# Side-chain changes in a nanobody against archaeal thioredoxin

Target, an archaeal thioredoxin: MERLTGADFDGTKLSRDGTLAVTFSAKWCPYCRDFMAKFKTAELSVEKAMGDVTDEESALWDDFKLEVVPTLVLFRDGEAVWRRDGARHVGLNGADIDALRAAL

Starting nanobody, numbered sequentially along the chain: QVQLQESGGGLEQAGDSLRLSCAASGLIPSTYGSGWFRQAPGKEREFVAYINGYDGSTYYTNSVKGRFTISRDNAKNTVYLQMNSLKPEDTAVYYCARIDPRYRFIKPENYAYWGQGTQVTVSS

In silico complex, binder last:
Amino acid sequence: MERLTGADFDGTKLSRDGTLAVTFSAKWCPYCRDFMAKFKTAELSVEKAMGDVTDEESALWDDFKLEVVPTLVLFRDGEAVWRRDGARHVGLNGADIDALRAAL
Amino acid sequence: QVQLQESGGGLEQAGDSLRLSCAASGLIPSTYGSGWFRQAPGKEREFVAYINGYDGSTYYTNSVKGRFTISRDNAKNTVYLQMNSLKPEDTAVYYCARIDPRYRFIKPENYAYWGQGTQVTVSS
Repeated sequence: MERLTGADFDGTKLSRDGTLAVTFSAKWCPYCRDFMAKFKTAELSVEKAMGDVTDEESALWDDFKLEVVPTLVLFRDGEAVWRRDGARHVGLNGADIDALRAAL
Repeated sequence: QVQLQESGGGLEQAGDSLRLSCAASGLIPSTYGSGWFRQAPGKEREFVAYINGYDGSTYYTNSVKGRFTISRDNAKNTVYLQMNSLKPEDTAVYYCARIDPRYRFIKPENYAYWGQGTQVTVSS
């Protein structure tokens, strides 16, 4: 699974055509670790990537107005078109992957 | 009711060491992280150190790296800040706090529980 950083974005625009499902994830967050295990193995009709925000100083925090991690975002031709923020005590789970599939 | 209490502050000379303790009472979710912040007179509260509640990994602000060590004793529900090679610039009220690990841990406004603070004063 591809790892993206702030260098892969200009503000909220991804330097990439096509459809990409990105989970913004930090290594210090246990909900991220749990969800990334599910996200890696999920069968999706689109490519998947991790937006790495482990660095507390990453511009991605402010550019995407990330309040919490994990946060799942669908990009089409570089534009964020759908988003799901992680819930308290749960983060993201399989239901959020199902919601992503419905948005594809 | 969650309560956090810092202890171990005091007056030290530059170059000395000091260990702060933060004892917690009440139920705090095991996934919550622990942070230390400090506030010098006339300044905003600033991040010092963080320890992950899940795997014990640690993070530090640059000015304390190599000098300060955050640690945790789960049996005592206590978090420590070992402060070595103290400088006058370390003079501040030190606060411990706990945070839901979904949130950015360098931001004090994201912390759910706070201690009352303990004064550390370092003379030249």

All structures and binding outcomes here are computer predictions rather than measurements.

## 1. Y32D

In the Y32D mutant, predicted recognition of the target is poorer than in the starting design, which is the first reference. In CDR1, Y32 grazes target R88, whereas D32 only grazes target H89. Binder D100 and R104 gain salt bridges to target R88 and E56, respectively, while binder I106 loses its backbone hydrogen bond to E56. The new carboxylate has no firm partner here, which may contribute to the loss.

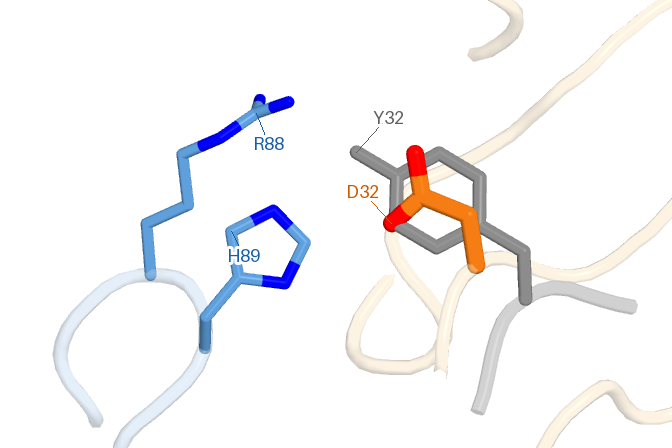
Y32D beside target R88 and H89, with the old side chain gray, the new one orange and target residues blue. These views use one predicted model apiece and draw its polar contacts as dashes; only those that persist from model to model count as bonds in the text.

## 2. F105K

The F105K binder is predicted to be looser than the reference. In CDR3, F105 packs against target W28 and E56. Lysine keeps the W28 contact and the backbone hydrogen bond to E56, but trades packing on E56 for a salt bridge. The charge pair apparently does not compensate for the broad aromatic surface.

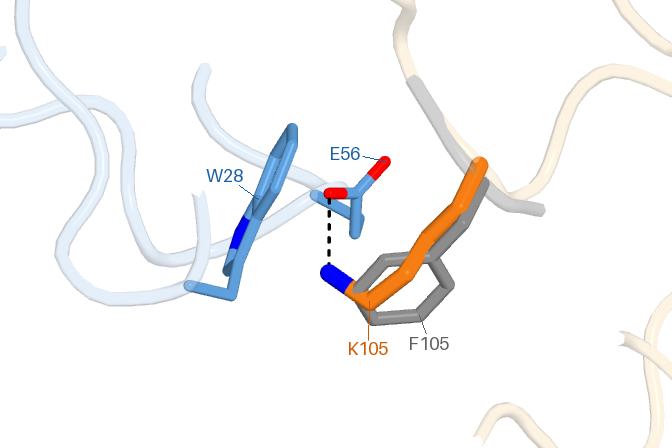
F105K with target W28 and E56.

## 3. R102Q/R104H

The computed effect of R102Q/R104H on binding is neutral. In CDR3, Q102 keeps most of the arginine's packing and the main-chain hydrogen bond with target V69, and bonds to the target backbone at A87 and H89 instead of G86. H104 stays against target E56 and W61 but lacks the salt bridge to D62. Neighbouring contacts are both gained and lost, so opposing effects may cancel. Neither change is kept.

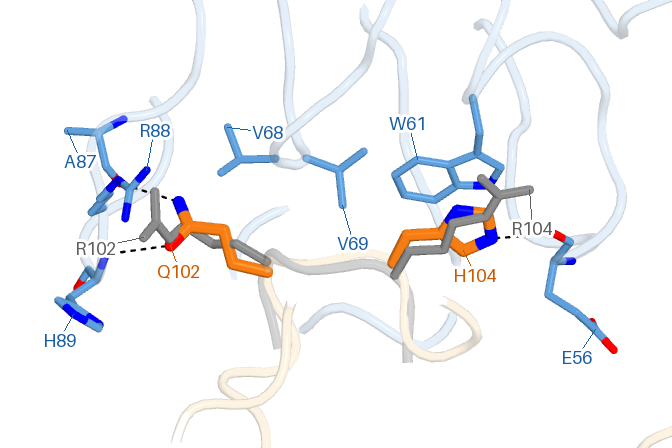
R102Q/R104H among target E56, W61, V68, V69, A87, R88 and H89.

## 4. K107R

K107R makes predicted binding no different, and the reference stands. K107, in CDR3, has no stable target contact. Arginine reaches target D62 to form a salt bridge, and binder R104 gains another with target E56. Ion pairs must compete with water, which may explain why these add nothing.

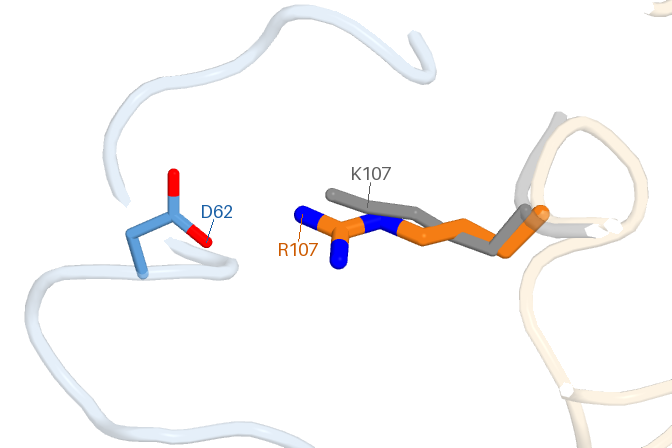
K107R with target D62.

## 5. R102L

Relative to the reference, R102L is expected to bind about the same, and it is not retained. Leucine preserves packing against target Y31, V68 and A87 and the main-chain bond with V69, but loses the R88 and G86 contacts. Binder Y54, D100 and R104 gain contacts. Aliphatic packing and backbone pairing therefore seem to matter more here than positive charge.

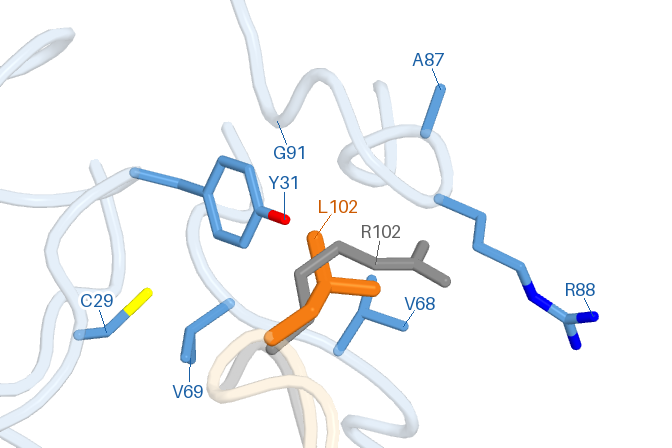
R102L with target Y31, V68, V69, A87 and R88.

## 6. I106R/A112G

In the I106R/A112G mutant, predicted recognition is greatly improved, and it becomes the reference. The contacts of these CDR3 residues do not explain the gain. R106, like isoleucine, lies against target E56 and bonds to it through the backbone, while binder position 112 has no lasting contact either way. Arginine may suit this acidic patch, or glycine may relax the loop, but neither change is tested alone.

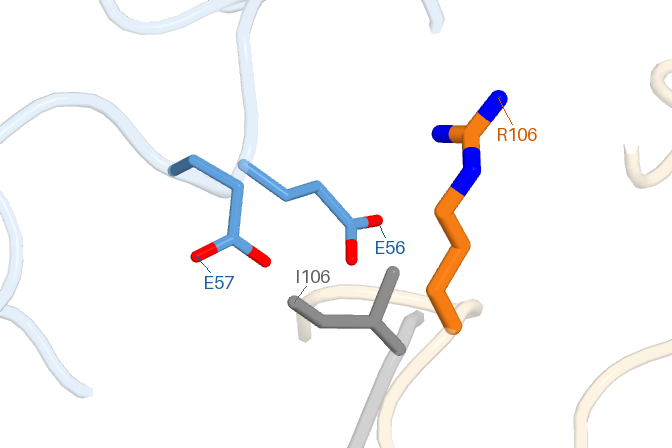
I106R with target E56 and E57.

## 7. Y54L/Y103W

The Y54L/Y103W binder is predicted to be far looser than the reference. Before the changes, CDR2 Y54 rests on target P30, and CDR3 Y103 on target E67 and V68. The mutant has no reliably modelled complex, so its contacts are unknown. The larger indole may crowd the site, although either change could be responsible.

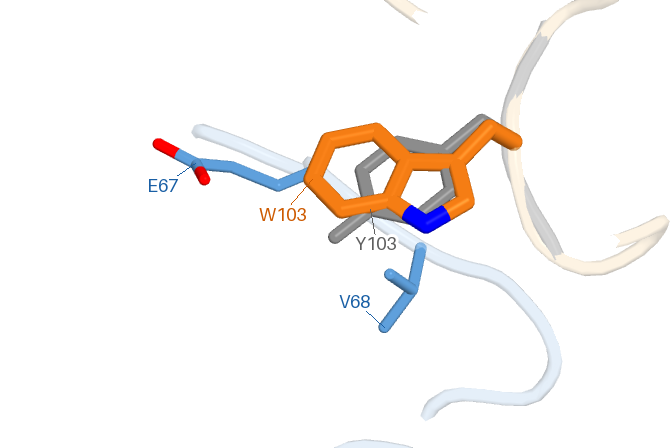
Y103W with target E67 and V68.

## 8. D55L/P101D

The computed effect of D55L/P101D on binding is strongly negative. In CDR2, leucine gives up the salt bridge to target R33 for glancing contacts. In CDR3, D101 still meets target P30 but loses Y31, while binder Y32 gains packing against target H89. Losing the ion pair and replacing a rigid, nonpolar proline with a charge are both plausible costs.

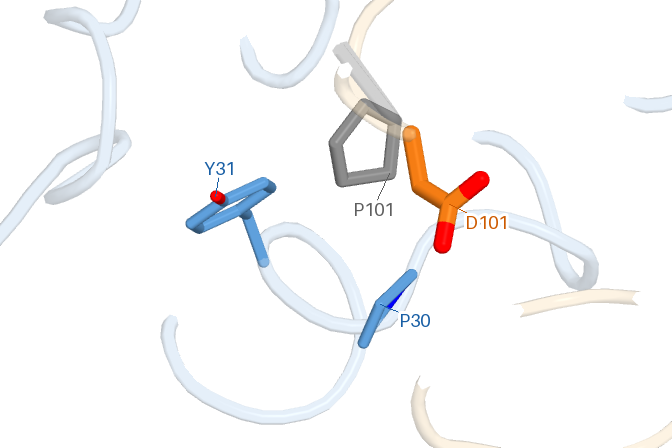
P101D with target P30 and Y31.

## 9. Y59Q/R104F

Y59Q/R104F makes predicted binding much weaker. In the reference, CDR2 Y59 lies against target W28, and binder R104 packs along target W28, E56 and W61 while pairing with D62. The mutant cannot be placed with confidence. It removes both an aromatic partner for W28 and a flexible cation beside acidic residues, and either loss could matter.

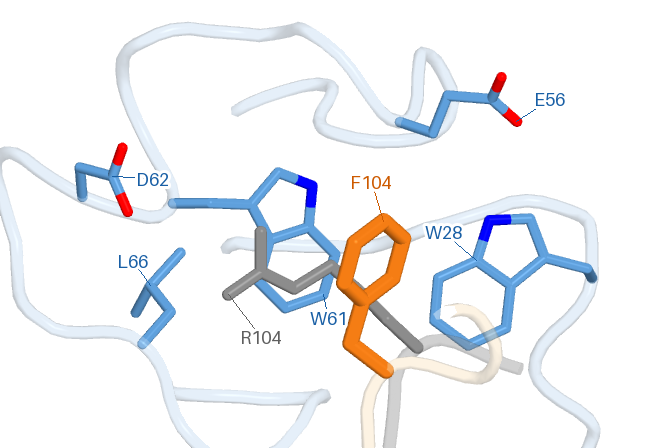
R104F with target W28, E56, W61, D62 and L66.

## 10. N52V/P101D

Relative to the reference, N52V/P101D is expected to bind far worse, and no dependable bound structure emerges. Valine cannot supply the side-chain hydrogen bond from CDR2 N52 to the backbone of target W28. Aspartate again removes the proline that meets target P30 and Y31. The repeated loss casts suspicion on P101D without isolating it.

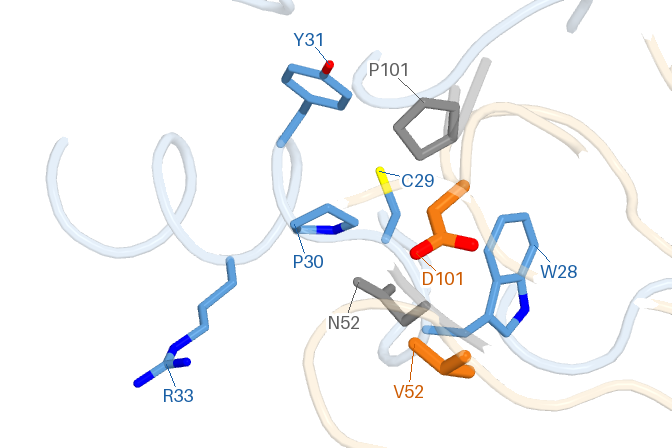
N52V/P101D with target W28, C29, P30, Y31 and R33.

## 11. Y54I

In the Y54I mutant, predicted recognition is improved, and it becomes the reference. Tyrosine packs only against target P30, whereas isoleucine also reaches target Y31. Binder N52 and D55 settle onto P30 as binder P101 leaves it, and binder T31 and N52 lose their hydrogen bonds to the target. A compact, branched side chain seems to fit this nonpolar surface well enough to outweigh those losses.

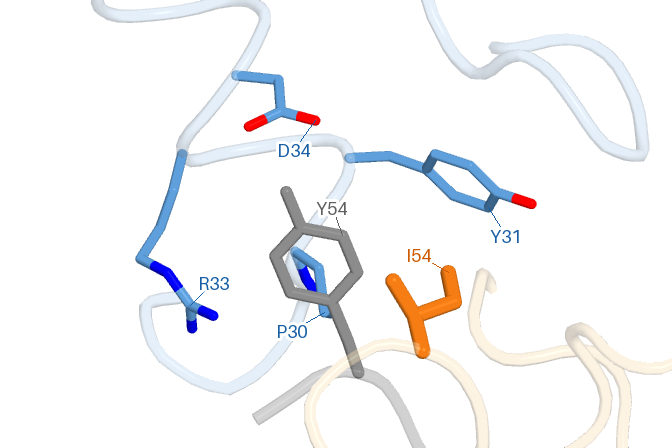
Y54I with target P30, Y31, R33 and D34.

## 12. I54G/D100N

The I54G/D100N binder is predicted to be much looser than the reference. Glycine abandons the packing against target P30 and Y31, and nearby contacts rearrange. In CDR3, D100 only brushes target R88, and N100 makes similarly faint contacts with target Y31, R88 and H89. The cost may come from lost hydrophobic surface, lost negative charge near R88, or both.

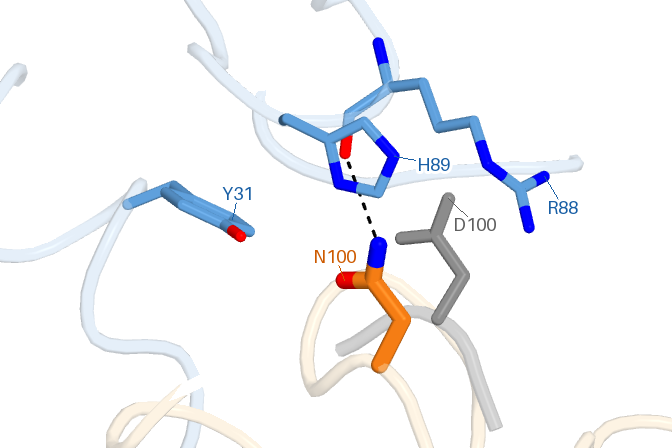
D100N with target Y31, R88 and H89.

## 13. R102Y

The computed effect of R102Y on binding is strongly negative. Binder R102 lies among target Y31, V68, A87 and R88 and bonds to the backbone of V69 and G86. With tyrosine, the bound arrangement is uncertain. Since leucine and, in a double mutant, glutamine are tolerated in the starting design, the rigid ring is a likelier cause than the missing charge.

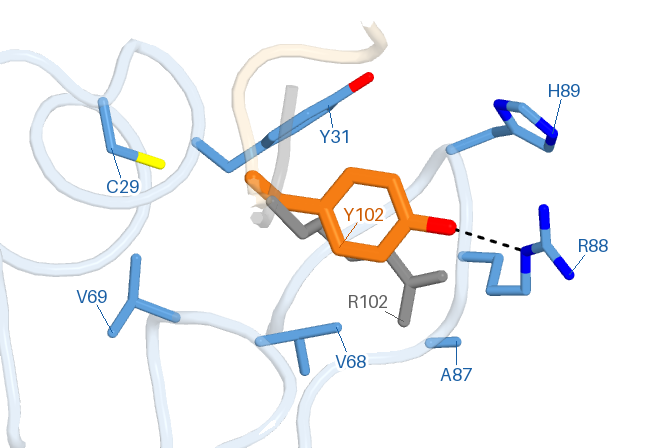
R102Y with target Y31, V68, V69, A87, R88 and H89.

## 14. R104W

R104W makes predicted binding much weaker. Arginine runs along target W28, E56 and W61 and bonds to the E56 backbone, whereas tryptophan yields no trustworthy complex. Together with the double mutants, in which histidine is tolerated and phenylalanine accompanies a large loss, this suggests that the site disfavors bulky hydrophobic rings.

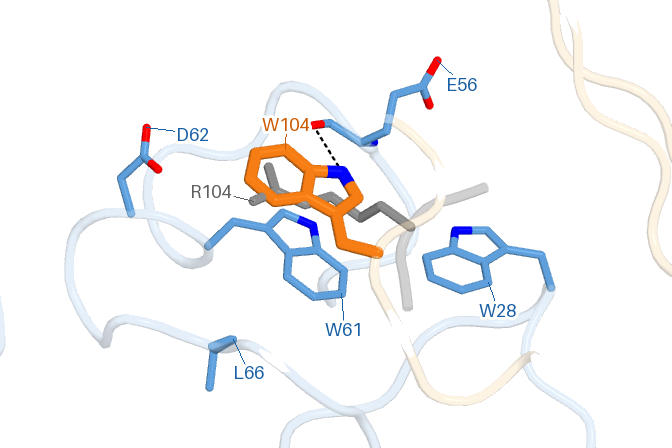
R104W with target W28, E56, W61, D62 and L66.

## 15. Y32D/P108A

Relative to the reference, Y32D/P108A is expected to bind better, and both changes are kept. Binder D32 replaces the tyrosine's faint contact with target R88 with a salt bridge, and binder D100 also packs and pairs with R88. CDR3 position 108 has no stable contact before or after. Y32D alone is unfavorable in the starting design, where D32 forms no such bridge. P108A or the intervening changes may help it reach its partner.

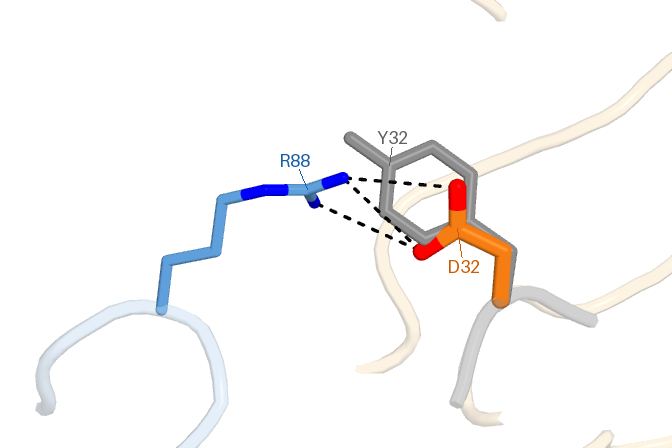
Y32D with target R88.

## 16. I54F/D55L

In the I54F/D55L mutant, predicted recognition is poorer than in the reference. Binder F54 keeps target P30 but loses Y31, and binder L55 lies against target P30 and R33 without a salt bridge. The hydrogen bonds from binder T31 and N52 return, while binder K107 loses a salt bridge to target E57. The ring appears to restore the earlier tyrosine arrangement, although its effect cannot be separated from that of D55L.

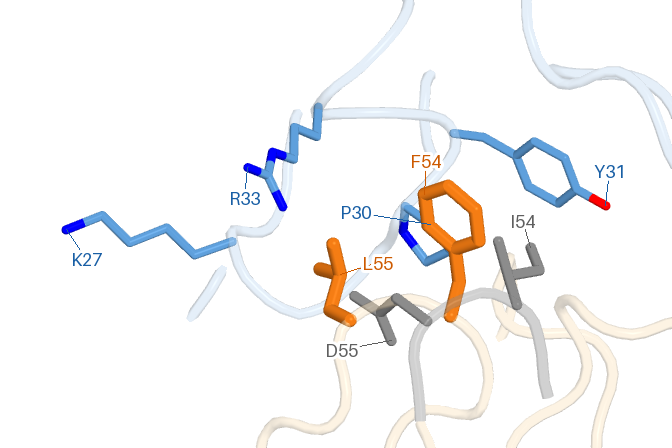
I54F/D55L with target K27, P30, Y31 and R33.

## Final design and target preferences

The best design carries Y32D/Y54I/I106R/P108A/A112G and is predicted to bind far better than the start.

Final sequence: QVQLQESGGGLEQAGDSLRLSCAASGLIPSTDGSGWFRQAPGKEREFVAYINGIDGSTYYTNSVKGRFTISRDNAKNTVYLQMNSLKPEDTAVYYCARIDPRYRFRKAENYGYWGQGTQVTVSS

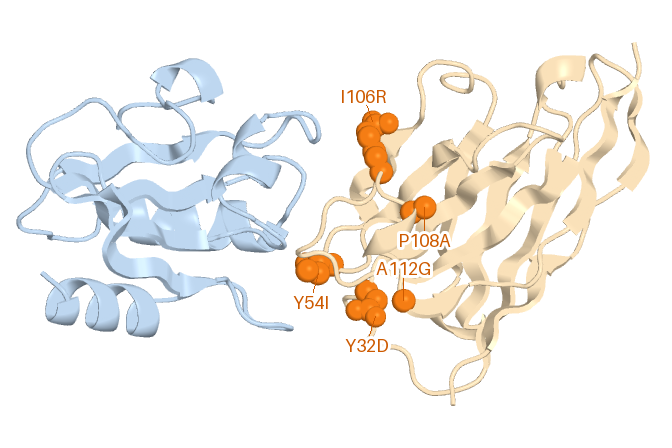
The final complex, with the target pale blue, the binder pale orange and side chains that differ from the start as orange spheres.

The predictions favor an interface carried by CDR3. Binder position 102 suits a non-aromatic side chain that packs against target Y31 and V68 while its backbone pairs with V69. Around target W28, E56 and W61, the preferred binder residues are a polar R104 and an aromatic F105, with R106 favored in combination with G112. The target's P30/Y31 surface suits compact nonpolar residues, as in binder I54 and P101. Acidic binder residues are favored where they reach a partner: D55 with target R33, and D32 and D100 with target R88.

The predictions argue against large rings at binder positions 102 and 104 and lysine at 105. On the weaker evidence of double mutants, they also discourage glycine at 54, leucine at 55, aspartate at 101 and replacement of Y59 or Y103. An added salt bridge does not by itself ensure better predicted binding, particularly when it costs packing.